Client: My target is a tautomerase cis-CaaD-like domain-containing protein from Cytophagales: MPVYSILSTKKLSALQKERVAKAVTDVHCDNTGAPSFLVTVLFQSGYPLQDKKNIQILGNIRKDGNRTPAMIEQLRQRMVQAVADALGFPLWRVDLDFLGVQSYWVWEIGQVVPPPGQEEGSFRATNTNPSRRVHR

The starting design is a 94-residue minibinder: LKDDYKLPDLKDVEAVKKFLKEFGGFSDEEIKLAKSPSVLNVAVNNVDYAYKTKNSEIMLKVAKNIFKLAVKAAEIKMKKYISLTYVDENDPFD

Computed backbone of the complex, before any changes:
Amino acid sequence: MPVYSILSTKKLSALQKERVAKAVTDVHCDNTGAPSFLVTVLFQSGYPLQDKKNIQILGNIRKDGNRTPAMIEQLRQRMVQAVADALGFPLWRVDLDFLGVQSYWVWEIGQVVPPPGQEEGSFRATNTNPSRRVHR
Amino acid sequence: LKDDYKLPDLKDVEAVKKFLKEFGGFSDEEIKLAKSPSVLNVAVNNVDYAYKTKNSEIMLKVAKNIFKLAVKAAEIKMKKYISLTYVDENDPFD
Repeated sequence: MPVYSILSTKKLSALQKERVAKAVTDVHCDNTGAPSFLVTVLFQSGYPLQDKKNIQILGNIRKDGNRTPAMIEQLRQRMVQAVADALGFPLWRVDLDFLGVQSYWVWEIGQVVPPPGQEEGSFRATNTNPSRRVHR
Repeated sequence: LKDDYKLPDLKDVEAVKKFLKEFGGFSDEEIKLAKSPSVLNVAVNNVDYAYKTKNSEIMLKVAKNIFKLAVKAAEIKMKKYISLTYVDENDPFD
């Protein structure tokens, strides 16, 4: 179940939410082949964001072995652009972190590293780790 | 992160529930609202994100609110047999 959470500093209007939800759903489905009824978009406002961002997107998606870091980065870039366009914000005001873990995503000495082509996910998917992007 | 902090296997529902209670501050009553494992797994991912940010206290509140919204979205989809574009609630930071 793809779940995109849209965190904004200010309340969005009903029209803005409709535009963003459509943009997120269209980009997700176009890039993954998923049917649109699987996509869930959630809105929260009033959250202080870092680095002068207006929008933080949290993408809960399955990062299975068929998705490369390049494919995930393309999805991220397209989604950030589409949401920025839908709201009329400059691109640098919108950010997206993909969330999604598999049992081998552990932070310990001796952690298991997935085979090549299965290292998609939160620690390699966007050339960023979600924990290391909080300041952007 | 702490050395004992470890994400649960998302296929192990009881480990997921234990993680949400221990690290997410979820109650048994809140967890029972989820009618499928996928909503609980979304909650795990957002709690993990909260622990990895500098503002983990605020982000834990965000994670719990995401869970409530995801439960509501799943209920609406089951009852209405409709594609739901989005769900929102009042600002959690009142």

Where does it sit?

Consultant: Mostly on the target's strands. Binder helix 3 covers target Val3, Leu58, Asn60 and Leu99, while helix 4 runs from target Tyr47 past Leu42 to Thr40. The binder's tail pairs its backbone with target Val41 and Phe43, beside the helix bearing Lys17, Glu18 and Ala21. All structures, and all judgments of whether binding rises, falls or holds, are computed rather than measured.

Client: Take that design as the baseline. K54R+M59R changes binder Lys54, which grazes target Gln50, and Met59, which rests on target Tyr47. Is this a stronger binder or a weaker one?

Consultant: A weaker one, by prediction. Arg54 has no lasting contact, Arg59 only brushes target Gln50, and binder Ile58 also leaves target Tyr47. That ring probably prefers nonpolar cover.

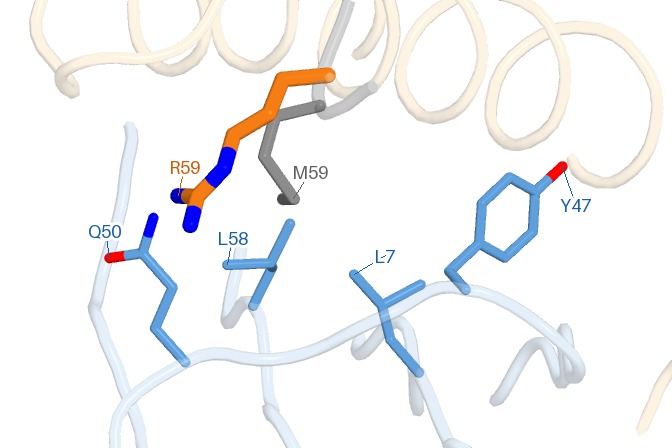
M59R near target Tyr47 and Gln50, with the old side chain gray, the new one orange and target residues blue. Throughout, dashed lines are the polar contacts of just the one model drawn; the description keeps to bonds found in a majority of the models.

Client: In Y49F+K77A, binder Tyr49 lies against target Leu58, Asp97 and Leu99, hydrogen-bonding to Asp97. Binder Lys77 bonds to target Thr40 and the Phe37 and Val39 backbone. Improvement or regression?

Consultant: A predicted regression. Phe49 keeps the packing without the hydrogen bond, and Ala77 loses contact. Either loss of polar anchoring could be responsible.

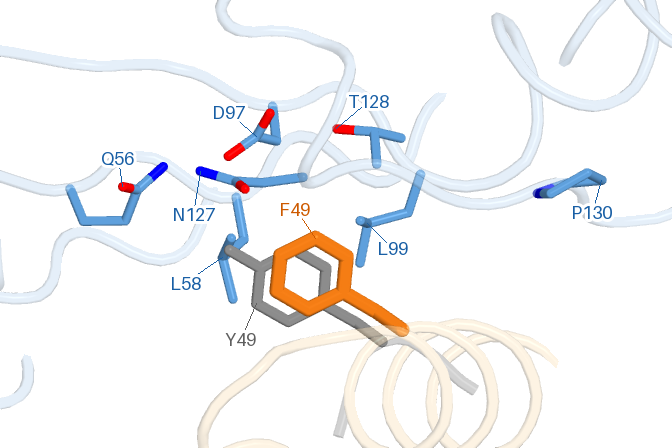
Y49F beside target Leu58, Asp97 and Leu99.

Client: Binder Ala73 skims target Thr40 and Leu42, and binder Ser83 leans on target Phe37. Does A73I+S83P disrupt association?

Consultant: Yes, modelled association suffers. Ile73 meets target Thr40, but Pro83 hardly reaches Phe37. The pose moves, giving binder Glu89 new contacts while binder Val42 leaves target Val3. Added bulk or a stiffer loop may upset the fit.

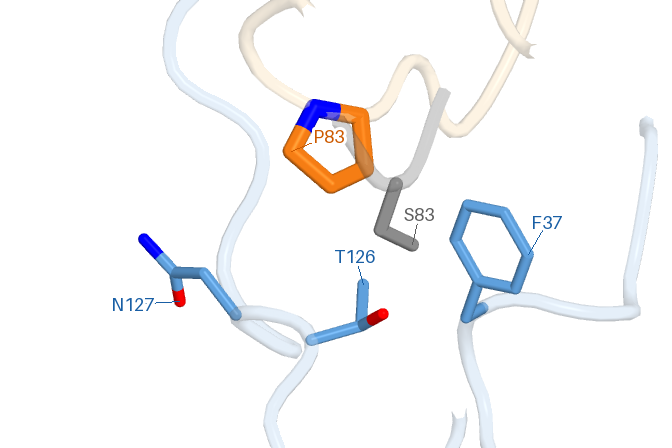
S83P near target Phe37, with the old binder laid onto the new pose.

Client: D3Q+D48E changes binder Asp3, which has no regular partner, and Asp48, which grazes target Val101. Stronger or weaker?

Consultant: Neither; predicted binding is equivalent. Neither new residue holds onto the target, so little seems to be at stake.

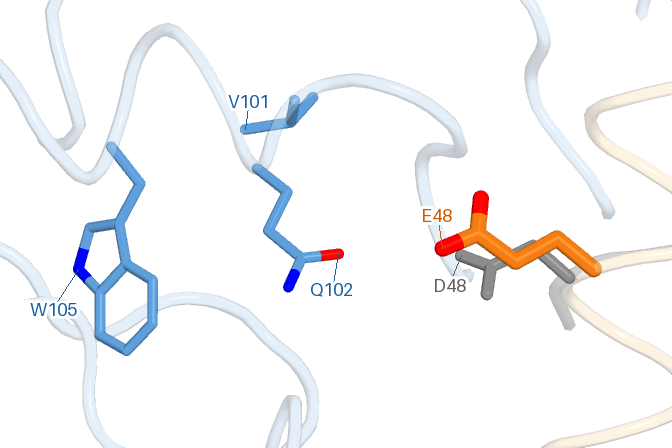
D48E near target Val101, Gln102 and Trp105.

Client: K77W+V87N replaces the binder's hydrogen-bonding Lys77 and its Val87, whose backbone pairs with target Val41 and Phe43. Does it improve on the baseline or regress?

Consultant: It is predicted to regress. Trp77 contacts target Phe37, Leu38 and Ile109 but keeps only the hydrogen bond to the Phe37 backbone. Asn87 loses the pairing, perhaps because asparagine favors an extended strand less than valine does.

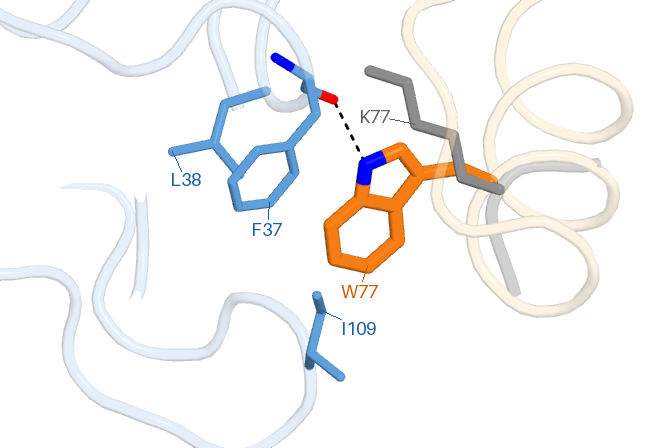
K77W near target Phe37, Leu38 and Ile109, with the old binder laid onto the new pose.

Client: Binder Thr53 makes no stable contact, and Thr85 brushes target Ala21 and Val41. Does T53L+T85W disrupt association?

Consultant: Yes, in the prediction. Leu53 stays unengaged, and Trp85 gains a backbone hydrogen bond with target Val41. These contacts don't explain the decline.

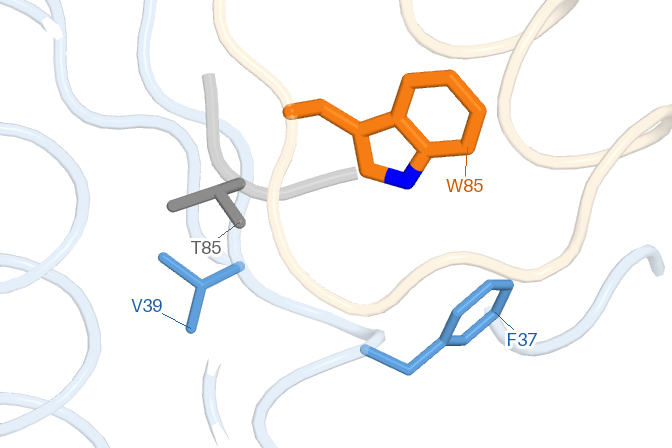
T85W near target Phe37 and Val39, with the old binder laid onto the new pose.

Client: Binder Asn46 lightly touches target Leu58, Asn60 and Leu99, while binder Lys52 has no firm partner. Is N46V+K52Y stronger or weaker?

Consultant: Neither; it is expected to bind equivalently. Val46 settles against target Leu99 and Tyr52 against target Arg133, but binder Ser83 leaves target Phe37. Gains and losses may cancel.

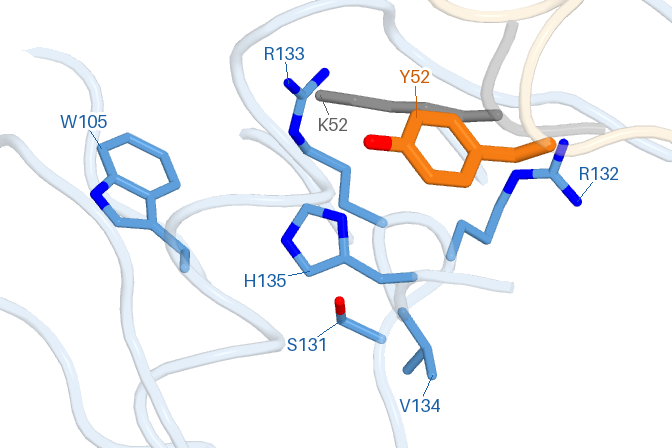
K52Y near target Trp105 and Arg133.

Client: L7I+D9E changes binder Leu7, which rests on target Val101, and the unengaged binder Asp9. Improvement or regression?

Consultant: Neither; computed binding is on par. Ile7 loses that contact and Glu9 adds none, suggesting this loop contact is dispensable.

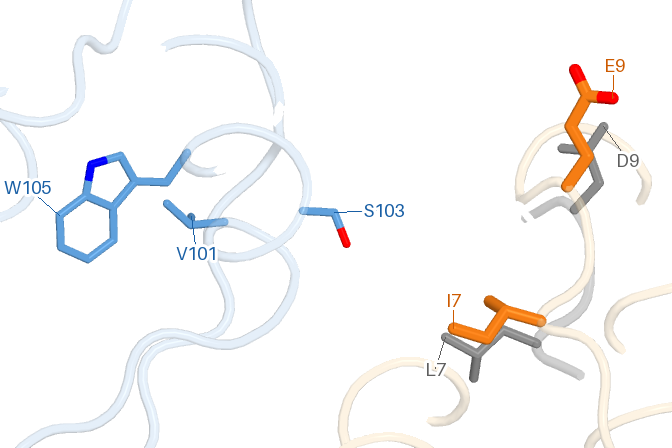
L7I+D9E near target Val101, Ser103 and Trp105.

Client: Y49E+A73N replaces binder Tyr49, on target Leu58, Asp97 and Leu99, and binder Ala73, just touching target Thr40 and Leu42. Is association disrupted?

Consultant: Yes, severely, by prediction. No reliable pose emerges, so the new contacts are unknown. Plausibly, glutamate is repelled by target Asp97 and ill suited to the leucines, though Asn73 may contribute.

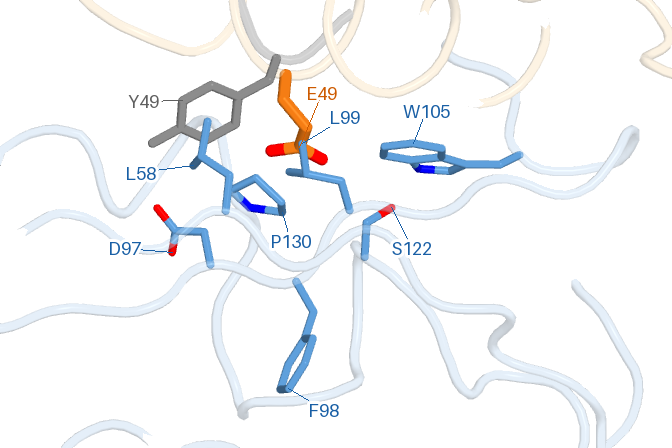
Y49E laid onto the earlier design's pose, near target Leu58, Asp97 and Leu99.

Client: Binder Thr85 skims target Ala21 and Val41, and binder Phe93 lies on target Gly46 and Tyr47. Does T85S+F93Y bind more strongly or more weakly?

Consultant: Neither, as modelled. Ser85 keeps the light contacts, while Tyr93 has no steady hold. The old ring's packing apparently matters little.

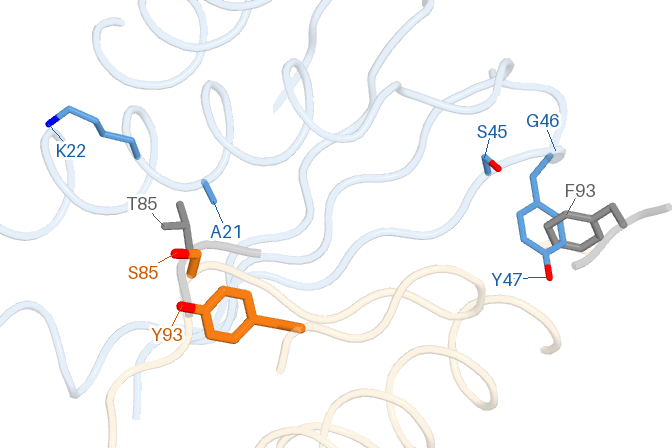
T85S+F93Y near target Ala21, Gly46 and Tyr47.

Client: L7M+Y49L changes binder Leu7, on target Val101, and binder Tyr49, on the two leucines and Asp97 of the target. Is that an advance or a setback?

Consultant: A predicted setback. Met7 disengages, and Leu49 keeps the leucines but loses target Asp97. Binder Ile58 also slips off target Tyr47. Since losing the Val101 contact is tolerated in L7I+D9E, Y49L is the likelier cause.

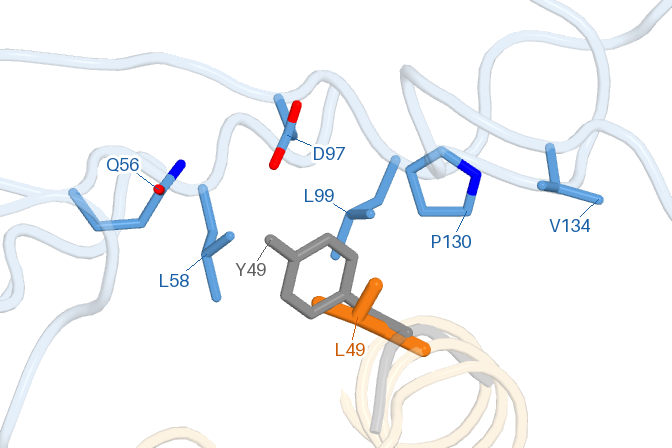
Y49L beside target Leu58, Asp97 and Leu99.

Client: Binder Met59 and Ser83 sit against target Tyr47 and Phe37, respectively. Does M59I+S83I disrupt association?

Consultant: Yes, it is expected to. Neither isoleucine maintains contact, and binder Val62 loses a backbone hydrogen bond to target Gln44. Being nonpolar seems insufficient; the branched shape may fit poorly.

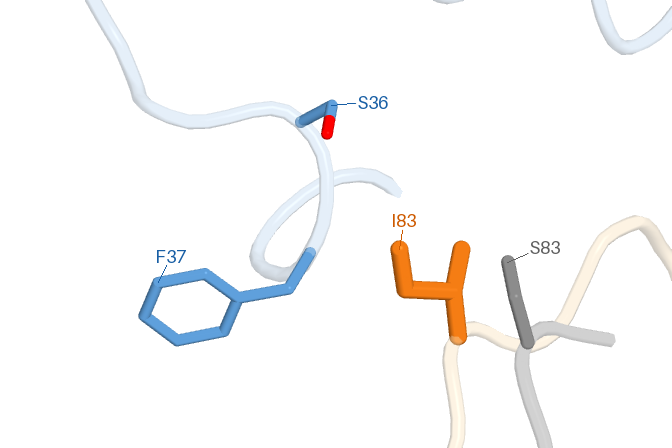
S83I near target Ser36 and Phe37.

Client: V16Q+F93Y changes binder Val16, in helix 1 with no target partner, and Phe93, on target Gly46 and Tyr47. Stronger or weaker?

Consultant: Stronger, by prediction, and it becomes the baseline. The pose shifts, yet neither new residue makes lasting contact, so the contacts leave the gain unexplained. F93Y is neutral alongside T85S, which hints at Gln16 without isolating it.

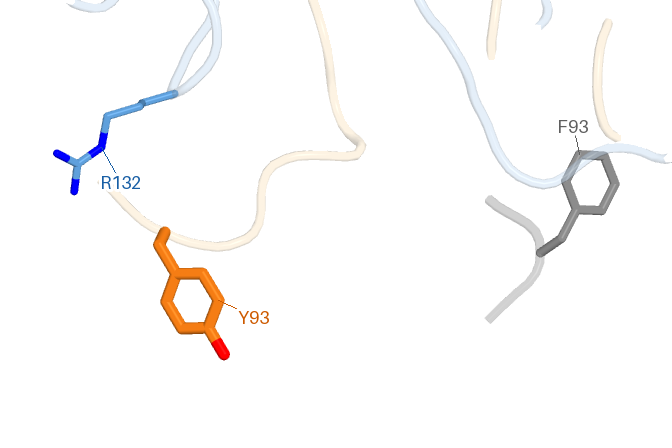
F93Y near target Arg132, with the old binder laid onto the new pose.

Client: In this baseline, binder Leu84 rests on target Ala21, and binder Tyr93 is unengaged. Is L84M+Y93V an improvement or a regression?

Consultant: Neither; it is computed to be on par, so the baseline stands. Met84 only grazes target Val39, and Val93 finds no partner. Both positions appear tolerant.

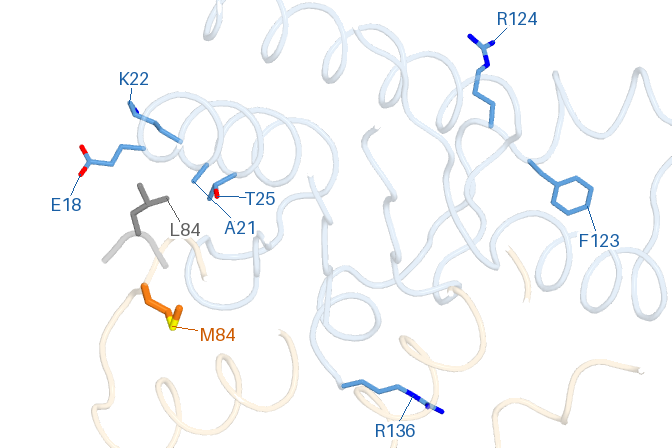
L84M near target Glu18, Ala21 and Lys22.

Client: Binder Asn65 lies against target Gln44 and hydrogen-bonds to it and Tyr47. Binder Thr85 brushes target Val41. Does N65D+T85L disrupt association?

Consultant: No, predicted association is promoted, and both mutations join the baseline. Asp65 lies against both partners, bonding only to Tyr47, and Leu85 pairs its backbone with target Val41. Binder Lys61, Ile66 and Tyr81 gain packing against target Tyr47, Leu7 and Phe37, respectively. Trp85 makes the same backbone bond in a design that fares worse, so the wider packing may matter more.

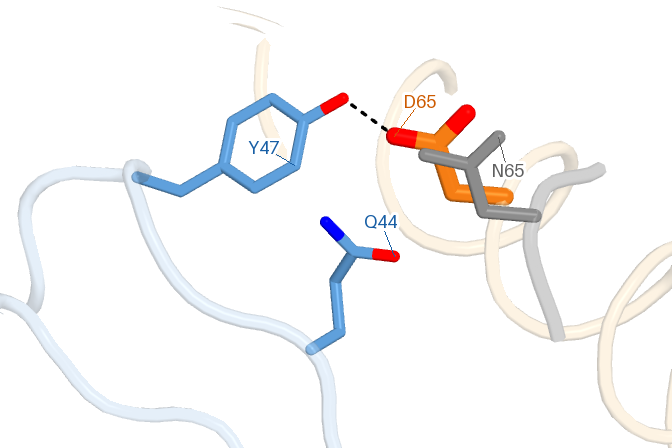
N65D beside target Gln44 and Tyr47.

Client: Y5V+E89L changes the unengaged binder Tyr5 and binder Glu89, which pairs with the backbone of target Phe43, touches Gln44 and hydrogen-bonds to Ser45. Stronger or weaker?

Consultant: Weaker, as modelled. Val5 stays free, and Leu89 retains everything except the Ser45 bond. Binder Ile58 and Lys61 also leave target Tyr47. The polar link may help hold the pose.

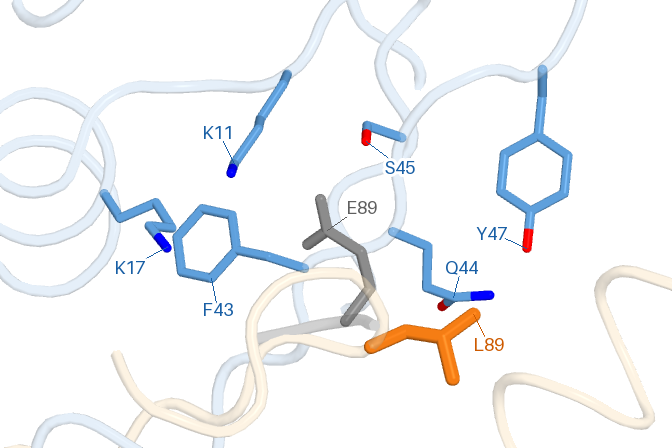
E89L near target Phe43, Gln44 and Ser45.

Client: Binder Ser38 sits against target Met1, and binder Asn90 has no stable contact. Does S38D+N90D improve or regress?

Consultant: Neither; predicted binding is on par, and the baseline stays. Asp38 keeps target Met1, while Asp90 forms salt bridges with target Lys11 and Lys17. Such bridges may barely repay the cost of displacing water.

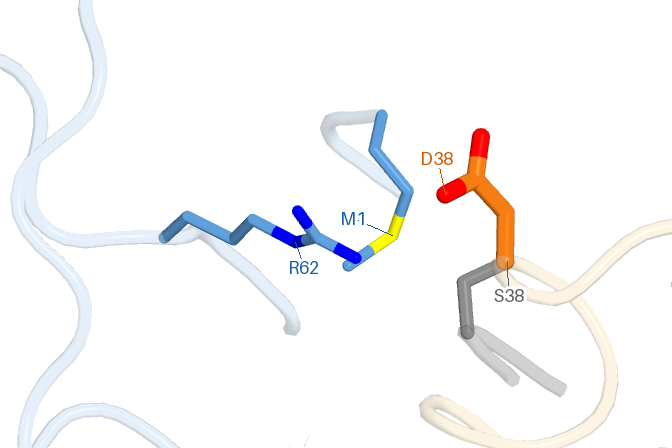
S38D near target Met1 and Arg62.

Client: S38D+P92L again changes binder Ser38, on target Met1, now with binder Pro92, which lacks a partner. Is association disrupted?

Consultant: No, computed association is promoted, making this the baseline. Asp38 keeps target Met1 and now forms a salt bridge with Arg62. Leu92 makes no steady contact, but binder Leu85 gains target Glu18 and Ala21, and binder Val87 gains target Leu42, while a few other contacts lapse. Removing proline may let the tail settle, though neither mutation is tested alone.

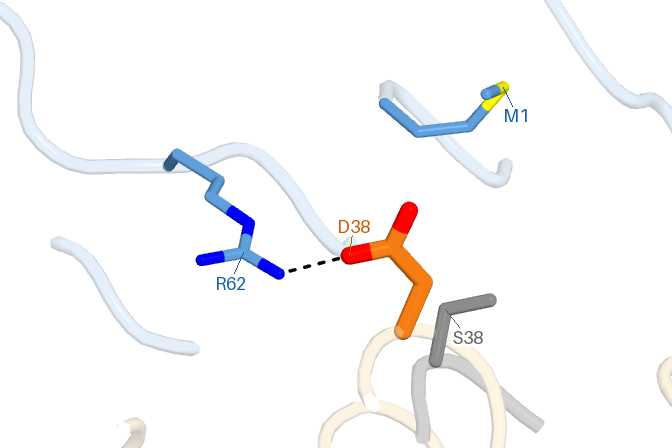
S38D beside target Met1 and Arg62.

Client: Which design is best overall?

Consultant: The one carrying V16Q+S38D+N65D+T85L+P92L+F93Y, predicted to bind far better than the start: LKDDYKLPDLKDVEAQKKFLKEFGGFSDEEIKLAKSPDVLNVAVNNVDYAYKTKNSEIMLKVAKDIFKLAVKAAEIKMKKYISLLYVDENDLYD

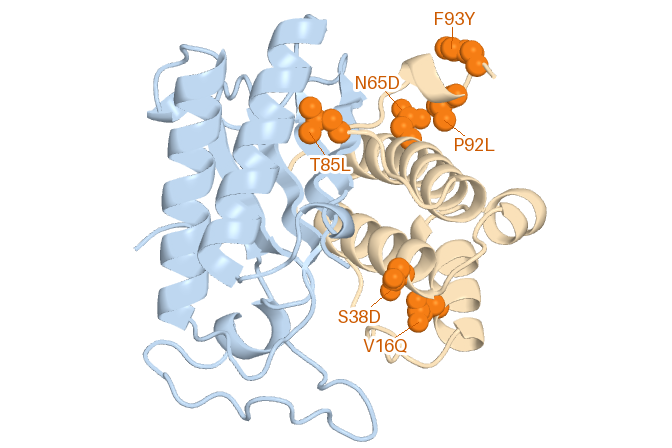
The final complex, with the target pale blue, the binder pale orange and side chains that differ from the start as orange spheres.

Client: What does this target want from a binder?

Consultant: The predictions favor nonpolar cover over its strands, secured by hydrogen bonds. Binder position 49 appears to want tyrosine, whose ring covers target Leu58 and Leu99 while its hydroxyl reaches Asp97. Binder Val42, Ile58, Val62, Ile66 and Leu69 supply further packing, while Asn45 and Asn46 bond to target Asn60, and Lys77 to target Thr40. In the binder's tail, strand-forming Val87 pairs with target Val41 and Phe43, aromatic Tyr86 spans strand and helix, and Asp88 meets target Lys17.

They also favor aspartate at binder 38 and 65, facing target Arg62 and Tyr47, and leucine at 85, although each arrives with a second mutation. Binder Gln16, Leu92 and Tyr93 accompany gains without steady contacts of their own.

They disfavor designs that replace binder Tyr49, especially with an acid, or that replace Met59, Lys77 or Ser83, break the tail's backbone pairing, or pull helix 4 off target Tyr47. Those warnings also rest on paired mutations. An extra contact or salt bridge is no guarantee of better predicted binding.